Side chains at the interface of a minibinder and endonuclease III

The target is endonuclease III from Alphaproteobacteria: MTANQPDPRKSRKPAAPAAKAAAAKAAKATKTAAGPKAAKPRRTARPRYSKDELYAIFARFHAANPEPTGELHYVNPYTLLVAVALSAQATDVGVNKATRPLFETVDTPQKMVELGEDRLREAIKTIGLFRNKAKNVIALSQLLIDRFGGEVPQDREALETLPGVGRKTANVVLNIAFGQPTIAVDTHLFRLGNRIGVAPGKTPLEVETALEKAVPREFLLHAHHWLILHGRYICKARKPDCEKCLIADLCKSPENTRRQAA

The starting binder has 79 residues: MLTKEQQEEIARRMKKIFEESGVSEYFSRAALEIFLEAVREAGDIEEIEELLMVFFDFFEIDPLPLEEELNDYLKEQFG

This is the structural model for those sequences.
């Protein structure tokens, strides 16, 4: 037993404190700014949906796309975890361009650690923020070997101990690789939950909890994918395309242009 | 070392990404300003990348063309 194993990062250690401090300050500022900005323009009342109306909404998503798939390339649970981590603040197309050739030969944590940070950084240099992403992927791969027998854990808390893996990444991996009915709330789901009104919340976790209650049990597994695609291509942040929206006749949002016209 | 001009340009692009992402109604502008100030004090590209990772994660910002333009700027300036 060696009680004094030094951290191999001693020569590069200080970068984490500034980023962590900014996040902590920002979280505190968010909580104190919850003042009574009472009336929102154009949102005089929150839409409300019965269980039957919620069922109709998600049944339409199901009918239009019964088994949605993500757009990221992967070959196993480990390469999925890596792809999702690399996809932070990047397009799936850009990630796939780098990871398709990479995953042909580097598809286990052991092979990734053997590849090393320098060669990984070169392989993913077309992806934004690639220096940090390469460091995190090597570190998470080593932790998978050291603490999880080289296997991706099927537990959200365990996944969240990995560098670069937060709640959203963990929920995506659990859903896709392990078939758990998790809902990862990103800006699309956050916007849709609040704009459509099926799952209102002030935080991503509140929207996640509300979605878990609003989505009928049989549709939970796929709801994340349906909503992310809907938010990405139809109910967009600047201009919802209500003319192409498959649920426009059911959507009670005050922003629904087809309801206003009809 | 980052120049003041580089720090300000990165901060300007972060602010534009925040405003165009559709999250500005759901998050405090005080939280945004904290990240912008941290960028203005950053010393090197590695610190910038860490701050940006945390910034995008904090606001849960999806990729946008403006994020690609920011990444292009960083690549042009720092490799």
């Amino acid at each position: 037993m060696t009680a004094n194993q030094p951290d191999p990062r001693k020569s590069r250690k200080p970068a984490a404190p500034a980023a962590k401090a900014a996040a902590a300050k920002a979280a505190k500022a968010t909580k104190t700014a919850a003042g009574p900005k009472a009336a929102k323009p154009r949102r005089t009342a929150r839409p409300r949906y019965s269980k039957d109306e919620l069922y109709a909404i998600f049944a339409r998503f199901h009918a239009a796309n019964p088994e949605p798939t993500g757009e990221l390339h992967y070959v196993n649970p480990y390469t999925l975890l890596v792809a999702v981590a690399l996809s932070a603040q990047a397009t799936d197309v850009g990630v796939n361009k780098a990871t398709r050739p990479l995953f042909e030969t580097v598809d286990t944590p052991q092979k990734m650690v053997e590849l090393g940070e320098d060669r990984l950084r070169e392989a993913i240099k077309t992806i934004g923020l690639f220096r940090n992403k390469a460091k995190n992927v090597i570190a998470l791969s080593q932790l998978l070997i050291d603490r999880f027998g080289g296997e991706v854990p099927q537990d959200r808390e365990a996944l969240e101990t990995l560098p670069g893996v937060g709640r959203k990444t963990a929920n995506v991996v659990l859903n896709i690789a392990f078939g758990q009915p998790t809902i990862a709330v990103d800006t699309h789901l956050f916007r849709l939950g609040n704009r459509i009104g099926v799952a209102p919340g002030k935080t991503p976790l509140e929207v996640e909890t509300a979605l878990e209650k609003a989505v009928p049990r049989e549709f939970l597994l796929h709801a994340h994918h349906w909503l992310i695609l809907h938010g990405r291509y139809i109910c967009k942040a600047r201009k919802p395309d209500c003319e192409k929206c498959l649920i426009a006749d059911l959507c009670k949002s005050p922003e629904n242009t087809r309801r206003q016209a009809a | 070392m980052l120049t003041k001009e580089q720090q300000e340009e990165i901060a300007r692009r972060m602010k534009k990404i925040f405003e165009e992402s559709g999250v500005s109604e759901y998050f405090s502008r005080a939280a945004l300003e904290i990240f912008l100030e941290a960028v203005r004090e950053a010393g090197d590209i590695e610190e910038i990348e860490e701050l940006l990772m945390v910034f995008f994660d904090f606001f849960e910002i999806d990729p946008l063309p403006l994020e690609e333009e920011l990444n292009d700027y960083l690549k042009e300036q720092f490799g």

The target site includes an alanine-rich helix from A15 to T30, loops around Q89 and L129, and helical surfaces bearing R131, H188 and F190. All structures and outcomes here are computed, not measured. Each round alters the working design, the best binder so far.

Suppose S24D+F56Y enters the binder. What happens to binding? Probably little changes, and the starting design stays. Binder Y56 rests against target Q89 and L129 as phenylalanine does, while loop position 24 goes from no lasting contact to grazing target R238.

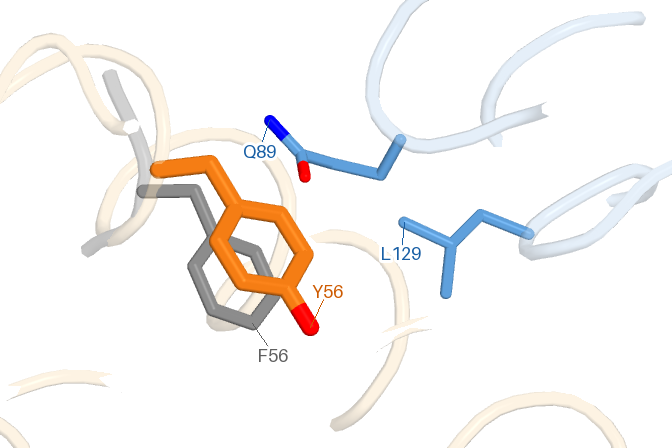
F56Y is shown near Q89 and L129, with the old side chain gray, the new orange and target residues blue. These views use one predicted model apiece and draw its polar contacts as dashes; the text counts only contacts that most of the models share.

What would you anticipate from F78L? A large predicted decline. Binder F78, in helix 4, hydrogen-bonds through its backbone to target R131, whereas the variant cannot be placed reliably. Leucine has the same backbone, so that bond alone does not explain the loss.

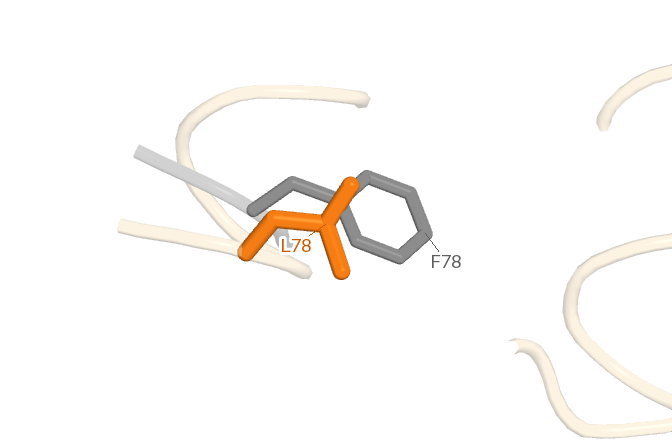
F78L is overlaid on the earlier design's pose.

Does S21R bind better or worse than the working design? Far worse, by prediction. Binder S21, in helix 1, only brushes target A237, yet arginine leaves the binding geometry uncertain. Its bulk or positive charge may be unwelcome near target R238.

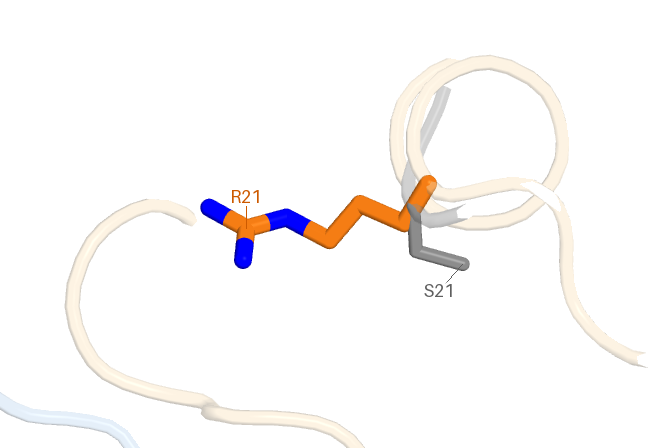
S21R is overlaid on the earlier design's pose.

Does A30G+E49D lose affinity? Yes, predicted affinity falls sharply, and no dependable pose emerges. Binder E49 packs against target L129 and R131, forms a salt bridge with R131 and hydrogen-bonds to the backbone of R131 and N132. Aspartate may be too short for this. However, glycine could also loosen helix 2, where binder A30 skims target A29.

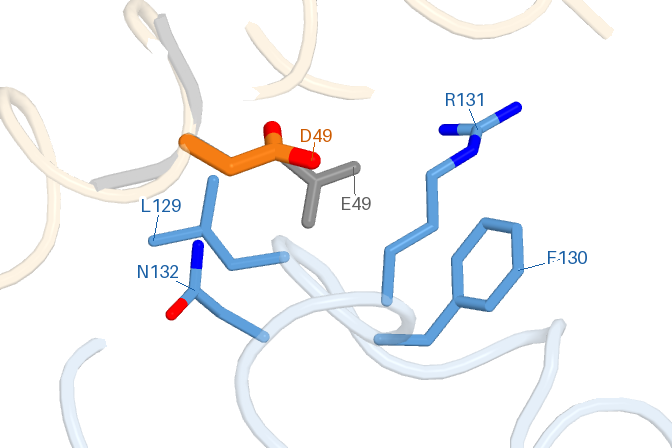
E49D is laid onto the earlier pose beside target L129, R131 and N132.

Does F56Y+E60I+F78L make the binder stick better? Yes, modelled binding improves, and this becomes the working design. Binder E60 lies against target P204; I60 keeps that contact, reaches F190 and hydrogen-bonds through its backbone to T187. A nonpolar side chain plausibly suits this patch. Binder Y56 retains its partners, while L78 only grazes target R131. Elsewhere, binder I61 gains a backbone bond to target Q89, binder D62 meets target T187, and binder N71 leaves target G128. No substitution earns sole credit, but F78L, harmful alone, is tolerated in this company.

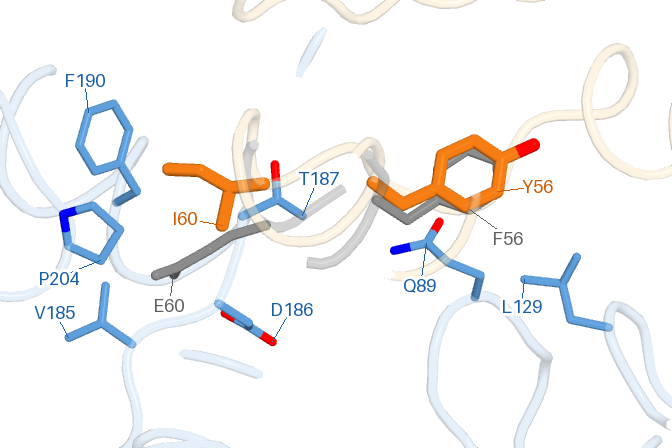
E60I and F56Y appear with target Q89, L129, T187, F190 and P204.

Suppose E49F+D62L is introduced. What follows? Binding probably weakens greatly, and the complex has no reliable arrangement. Phenylalanine cannot reproduce binder E49's salt bridge to target R131, and leucine removes the charge of binder D62 beside target T187. Either loss could matter.

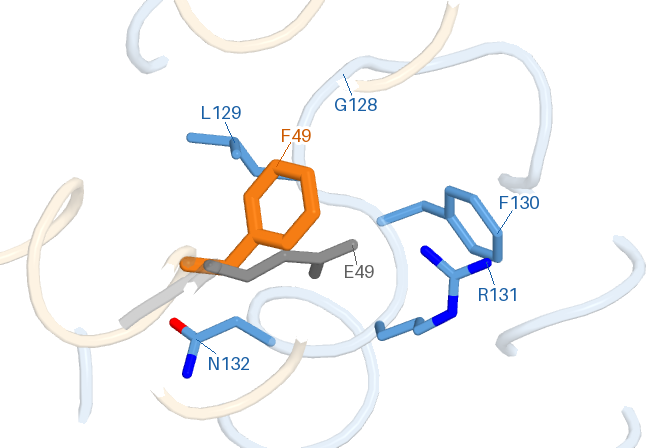
E49F is laid onto the earlier pose near target L129, R131 and N132.

What would you expect of F35S+E49V+D62N? A steep predicted decline, with no trustworthy pose. Serine removes the ring that binder F35 lays against target A22, A23 and A26, while the acids at binder positions 49 and 62 both become neutral. Their effects cannot be separated.

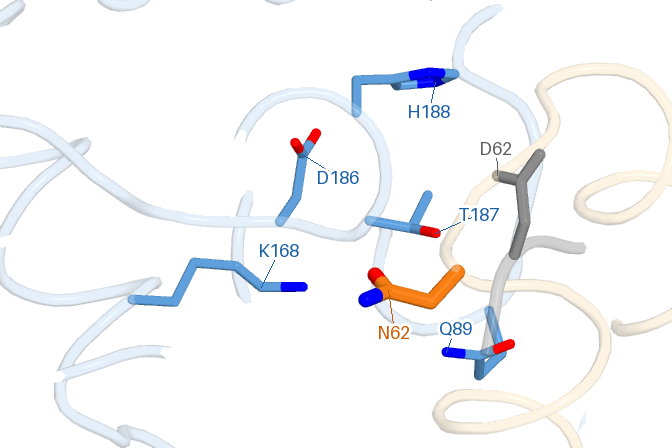
D62N is laid onto the earlier pose among target Q89, K168, T187 and H188.

Is E47F better or worse for binding? Worse, in the prediction. Binder E47, in helix 3, has no stable target partner, whereas F47 touches target A18, and binder I60 adds packing with target T187. These gains do not explain the decline.

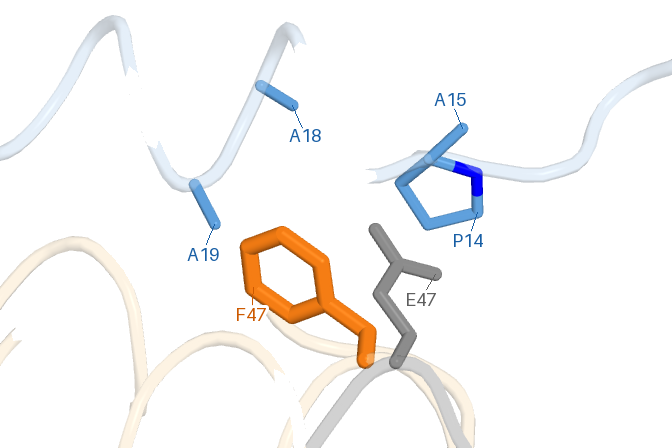
E47F appears beside target A15, A18 and A19.

Does D62Q cost affinity? Yes, a great deal is predicted to go. Binder D62 sits against target T187, but with glutamine the binder finds no convincing placement. This lone substitution suggests that the loop needs aspartate's charge, its short reach or both.

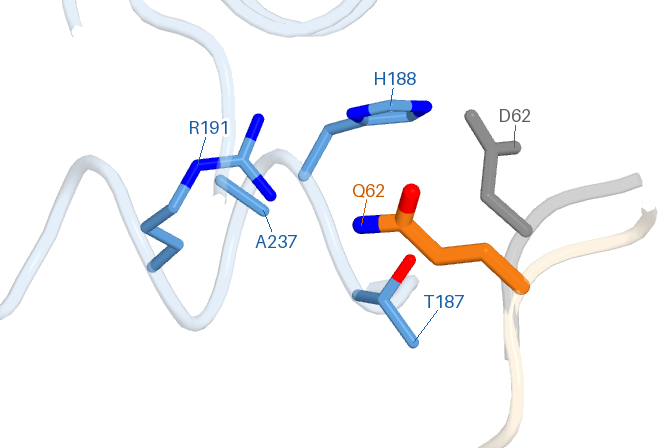
D62Q appears with target T187, H188, R191 and A237.

Does E49K+L51K strengthen binding? No, computed binding is far worse and the pose is unresolved. Lysine at binder position 49 may repel target R131, the glutamate's partner, while K51 puts a charge where leucine meets nonpolar target A19.

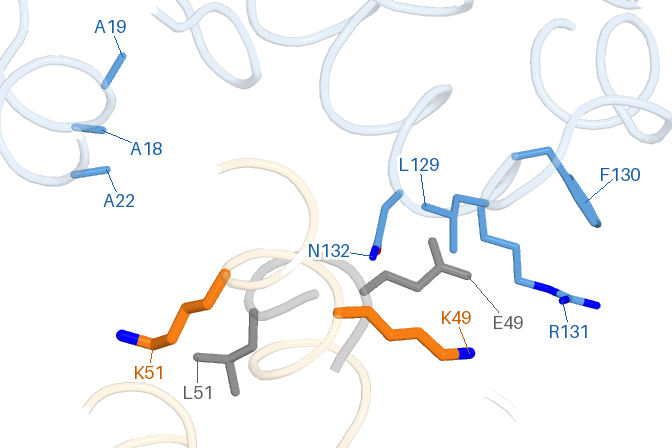
E49K and L51K appear with target A19, L129 and R131.

Suppose the binder receives E50V. How does binding respond? Probably very little, so E50 stays. This helix 3 position trades packing against target A19 for A15, and binder I60 also settles against target T187. The charge at position 50 seems dispensable here.

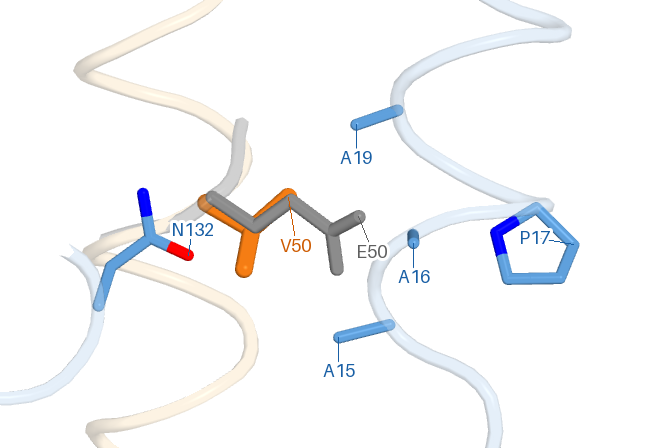
E50V appears near target A15, A16 and A19.

What outcome would you anticipate for P63D+E67M? A predicted improvement, and both substitutions are carried forward. Binder P63 lies against target Q89 and A90; D63 instead packs and hydrogen-bonds with target H188 and forms a salt bridge with R232. Binder M67 nestles against target Q89, which glutamate only brushes. Binder D62 gains a bond to the Q89 backbone, although binder E49, M53 and I61 give up some contacts. The new charge pair is a plausible cause, but methionine may contribute.

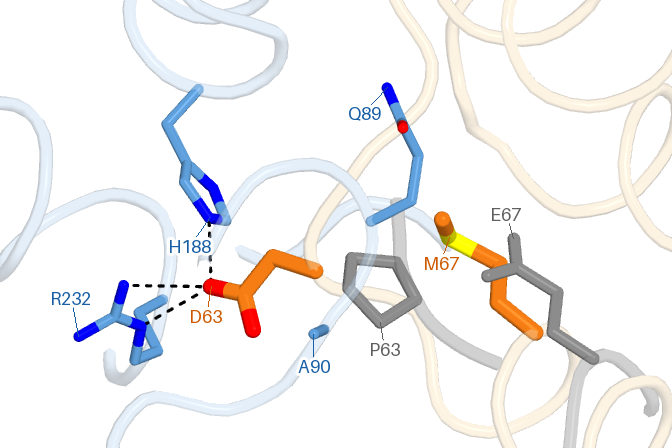
P63D and E67M appear with target Q89, A90, H188 and R232.

Would Y26E+E50D+D63N bind better or worse? Far worse, as modelled. Binder position 26 loses its packing with target R42, F190 and N194, and position 50 goes from resting on target A15 and A16 to skimming A15. Neutral N63 holds neither target H188 nor R232. The binder shifts, making new contacts while its A31 and F35 lose packing on the alanine-rich helix. Losing the ring or the charge at 63 could each contribute.

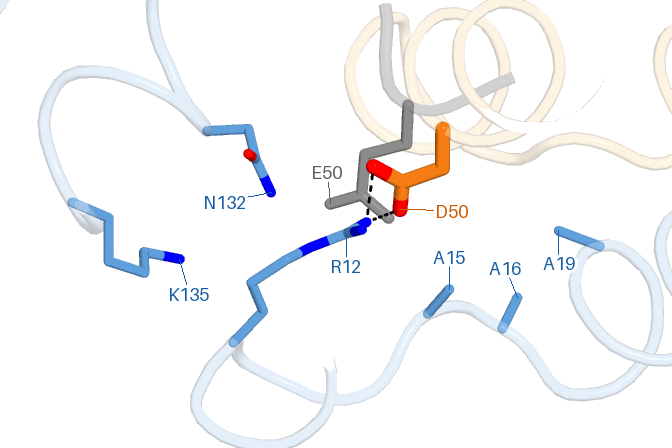
E50D appears near target A15, A16 and A19.

Does I45V+I60G+L78R lose affinity? Yes, the expected loss is large. Shortening binder I45 removes its contact with target R131. Binder G60 still has a backbone bond to target T187 but lacks isoleucine's packing against T187, F190 and P204. Binder R78 replaces a disengaged leucine with a positive charge near target R131. Any of these could hurt.

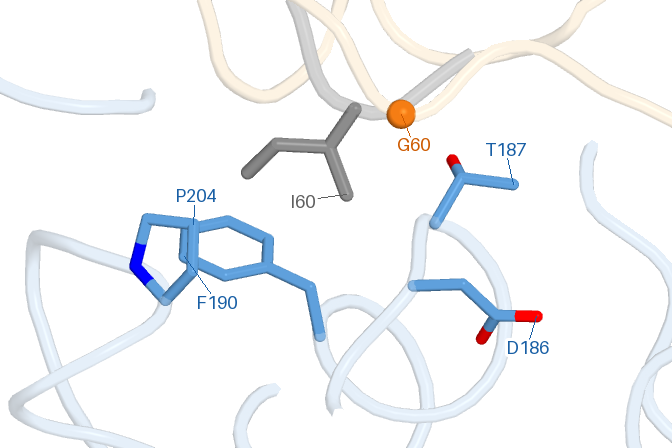
I60G appears with target T187, F190 and P204.

Does E25D+M53T help the binder hold on? No, predicted binding stays about level, and neither is kept. Binder position 25 loses a faint touch on target R42. Position 53 exchanges packing against target L129 and N132 for a backbone bond to Q89, perhaps an even trade.

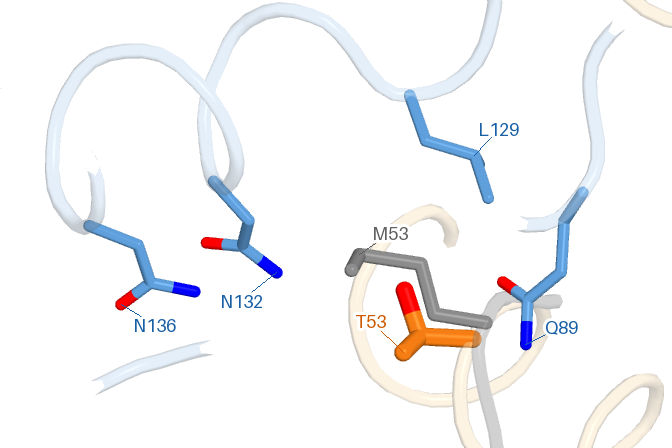
M53T appears with target Q89, L129 and N132.

Suppose S24D is introduced alone. What happens? Binding likely improves, and this becomes the working design. Binder S24 has no persistent partner, while D24 lightly touches target K40, and binder E68 gains a hydrogen bond to target T91. Charge attraction may help, but the contact is slight. The same substitution makes little difference alongside F56Y in the first round, so its value seems to depend on context.

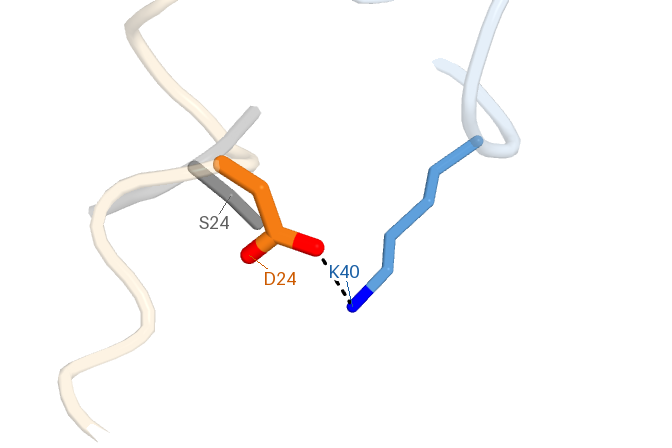
S24D appears beside target K40.

What would you expect from D63E? A large decline in predicted binding. Binder E63 keeps target H188 and R232 as partners but loses aspartate's backbone bond to A90. Binder M53, D62 and E68 lose polar links to target Q89, K168 and T91, respectively, despite gains at R131. The longer side chain may hold its partners only by displacing the loop.

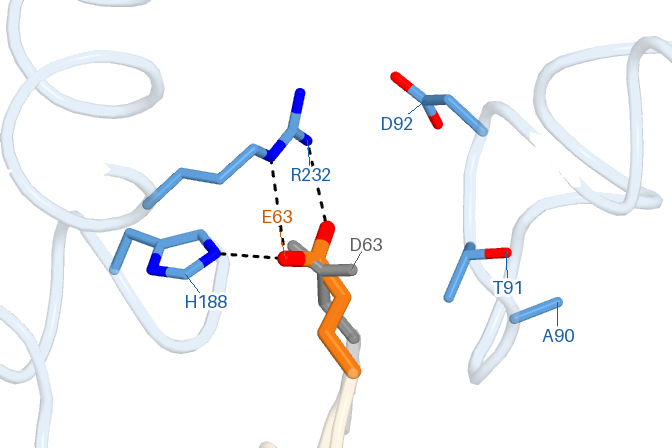
D63E appears with target A90, T91, H188 and R232.

The best design carries S24D+F56Y+E60I+P63D+E67M+F78L and is predicted to bind far better than the start: MLTKEQQEEIARRMKKIFEESGVDEYFSRAALEIFLEAVREAGDIEEIEELLMVFYDFFIIDDLPLMEELNDYLKEQLG

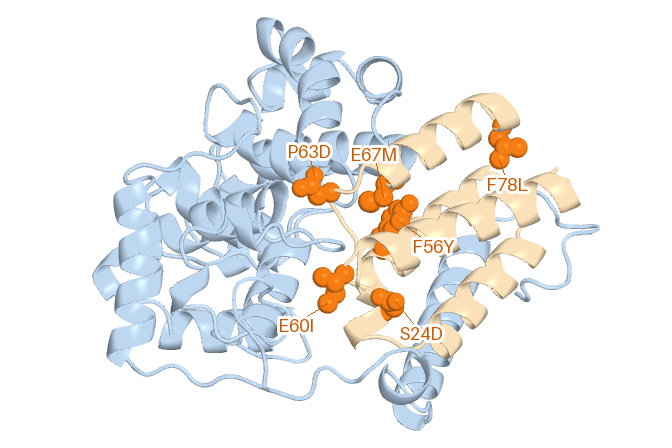
The final complex shows the target in pale blue, the binder in pale orange and the changed side chains as orange spheres.

The predictions favor binder acids facing the target's basic residues: E49 at R131, D62 at K168, D63 at R232 and, more loosely, D24 near K40. Length matters as well as charge, most clearly at position 63. They also favor designs with nonpolar or aromatic packing: binder I60 and Y26 against target F190, Y56 and M67 against target Q89, and I34, F35, L51, V54 and F58 along the alanine-rich helix, though none of these is tested alone. Binder positions 25, 50 and 53 tolerate some change.

The predictions argue against lengthening binder D62 or D63, placing arginine at 21 or phenylalanine at 47, and making F78L alone in the starting binder. On the less direct evidence of combined substitutions, they also disfavor replacing E49, stripping the large side chains from 26, 35 or 60, and bringing positive charge near target R131.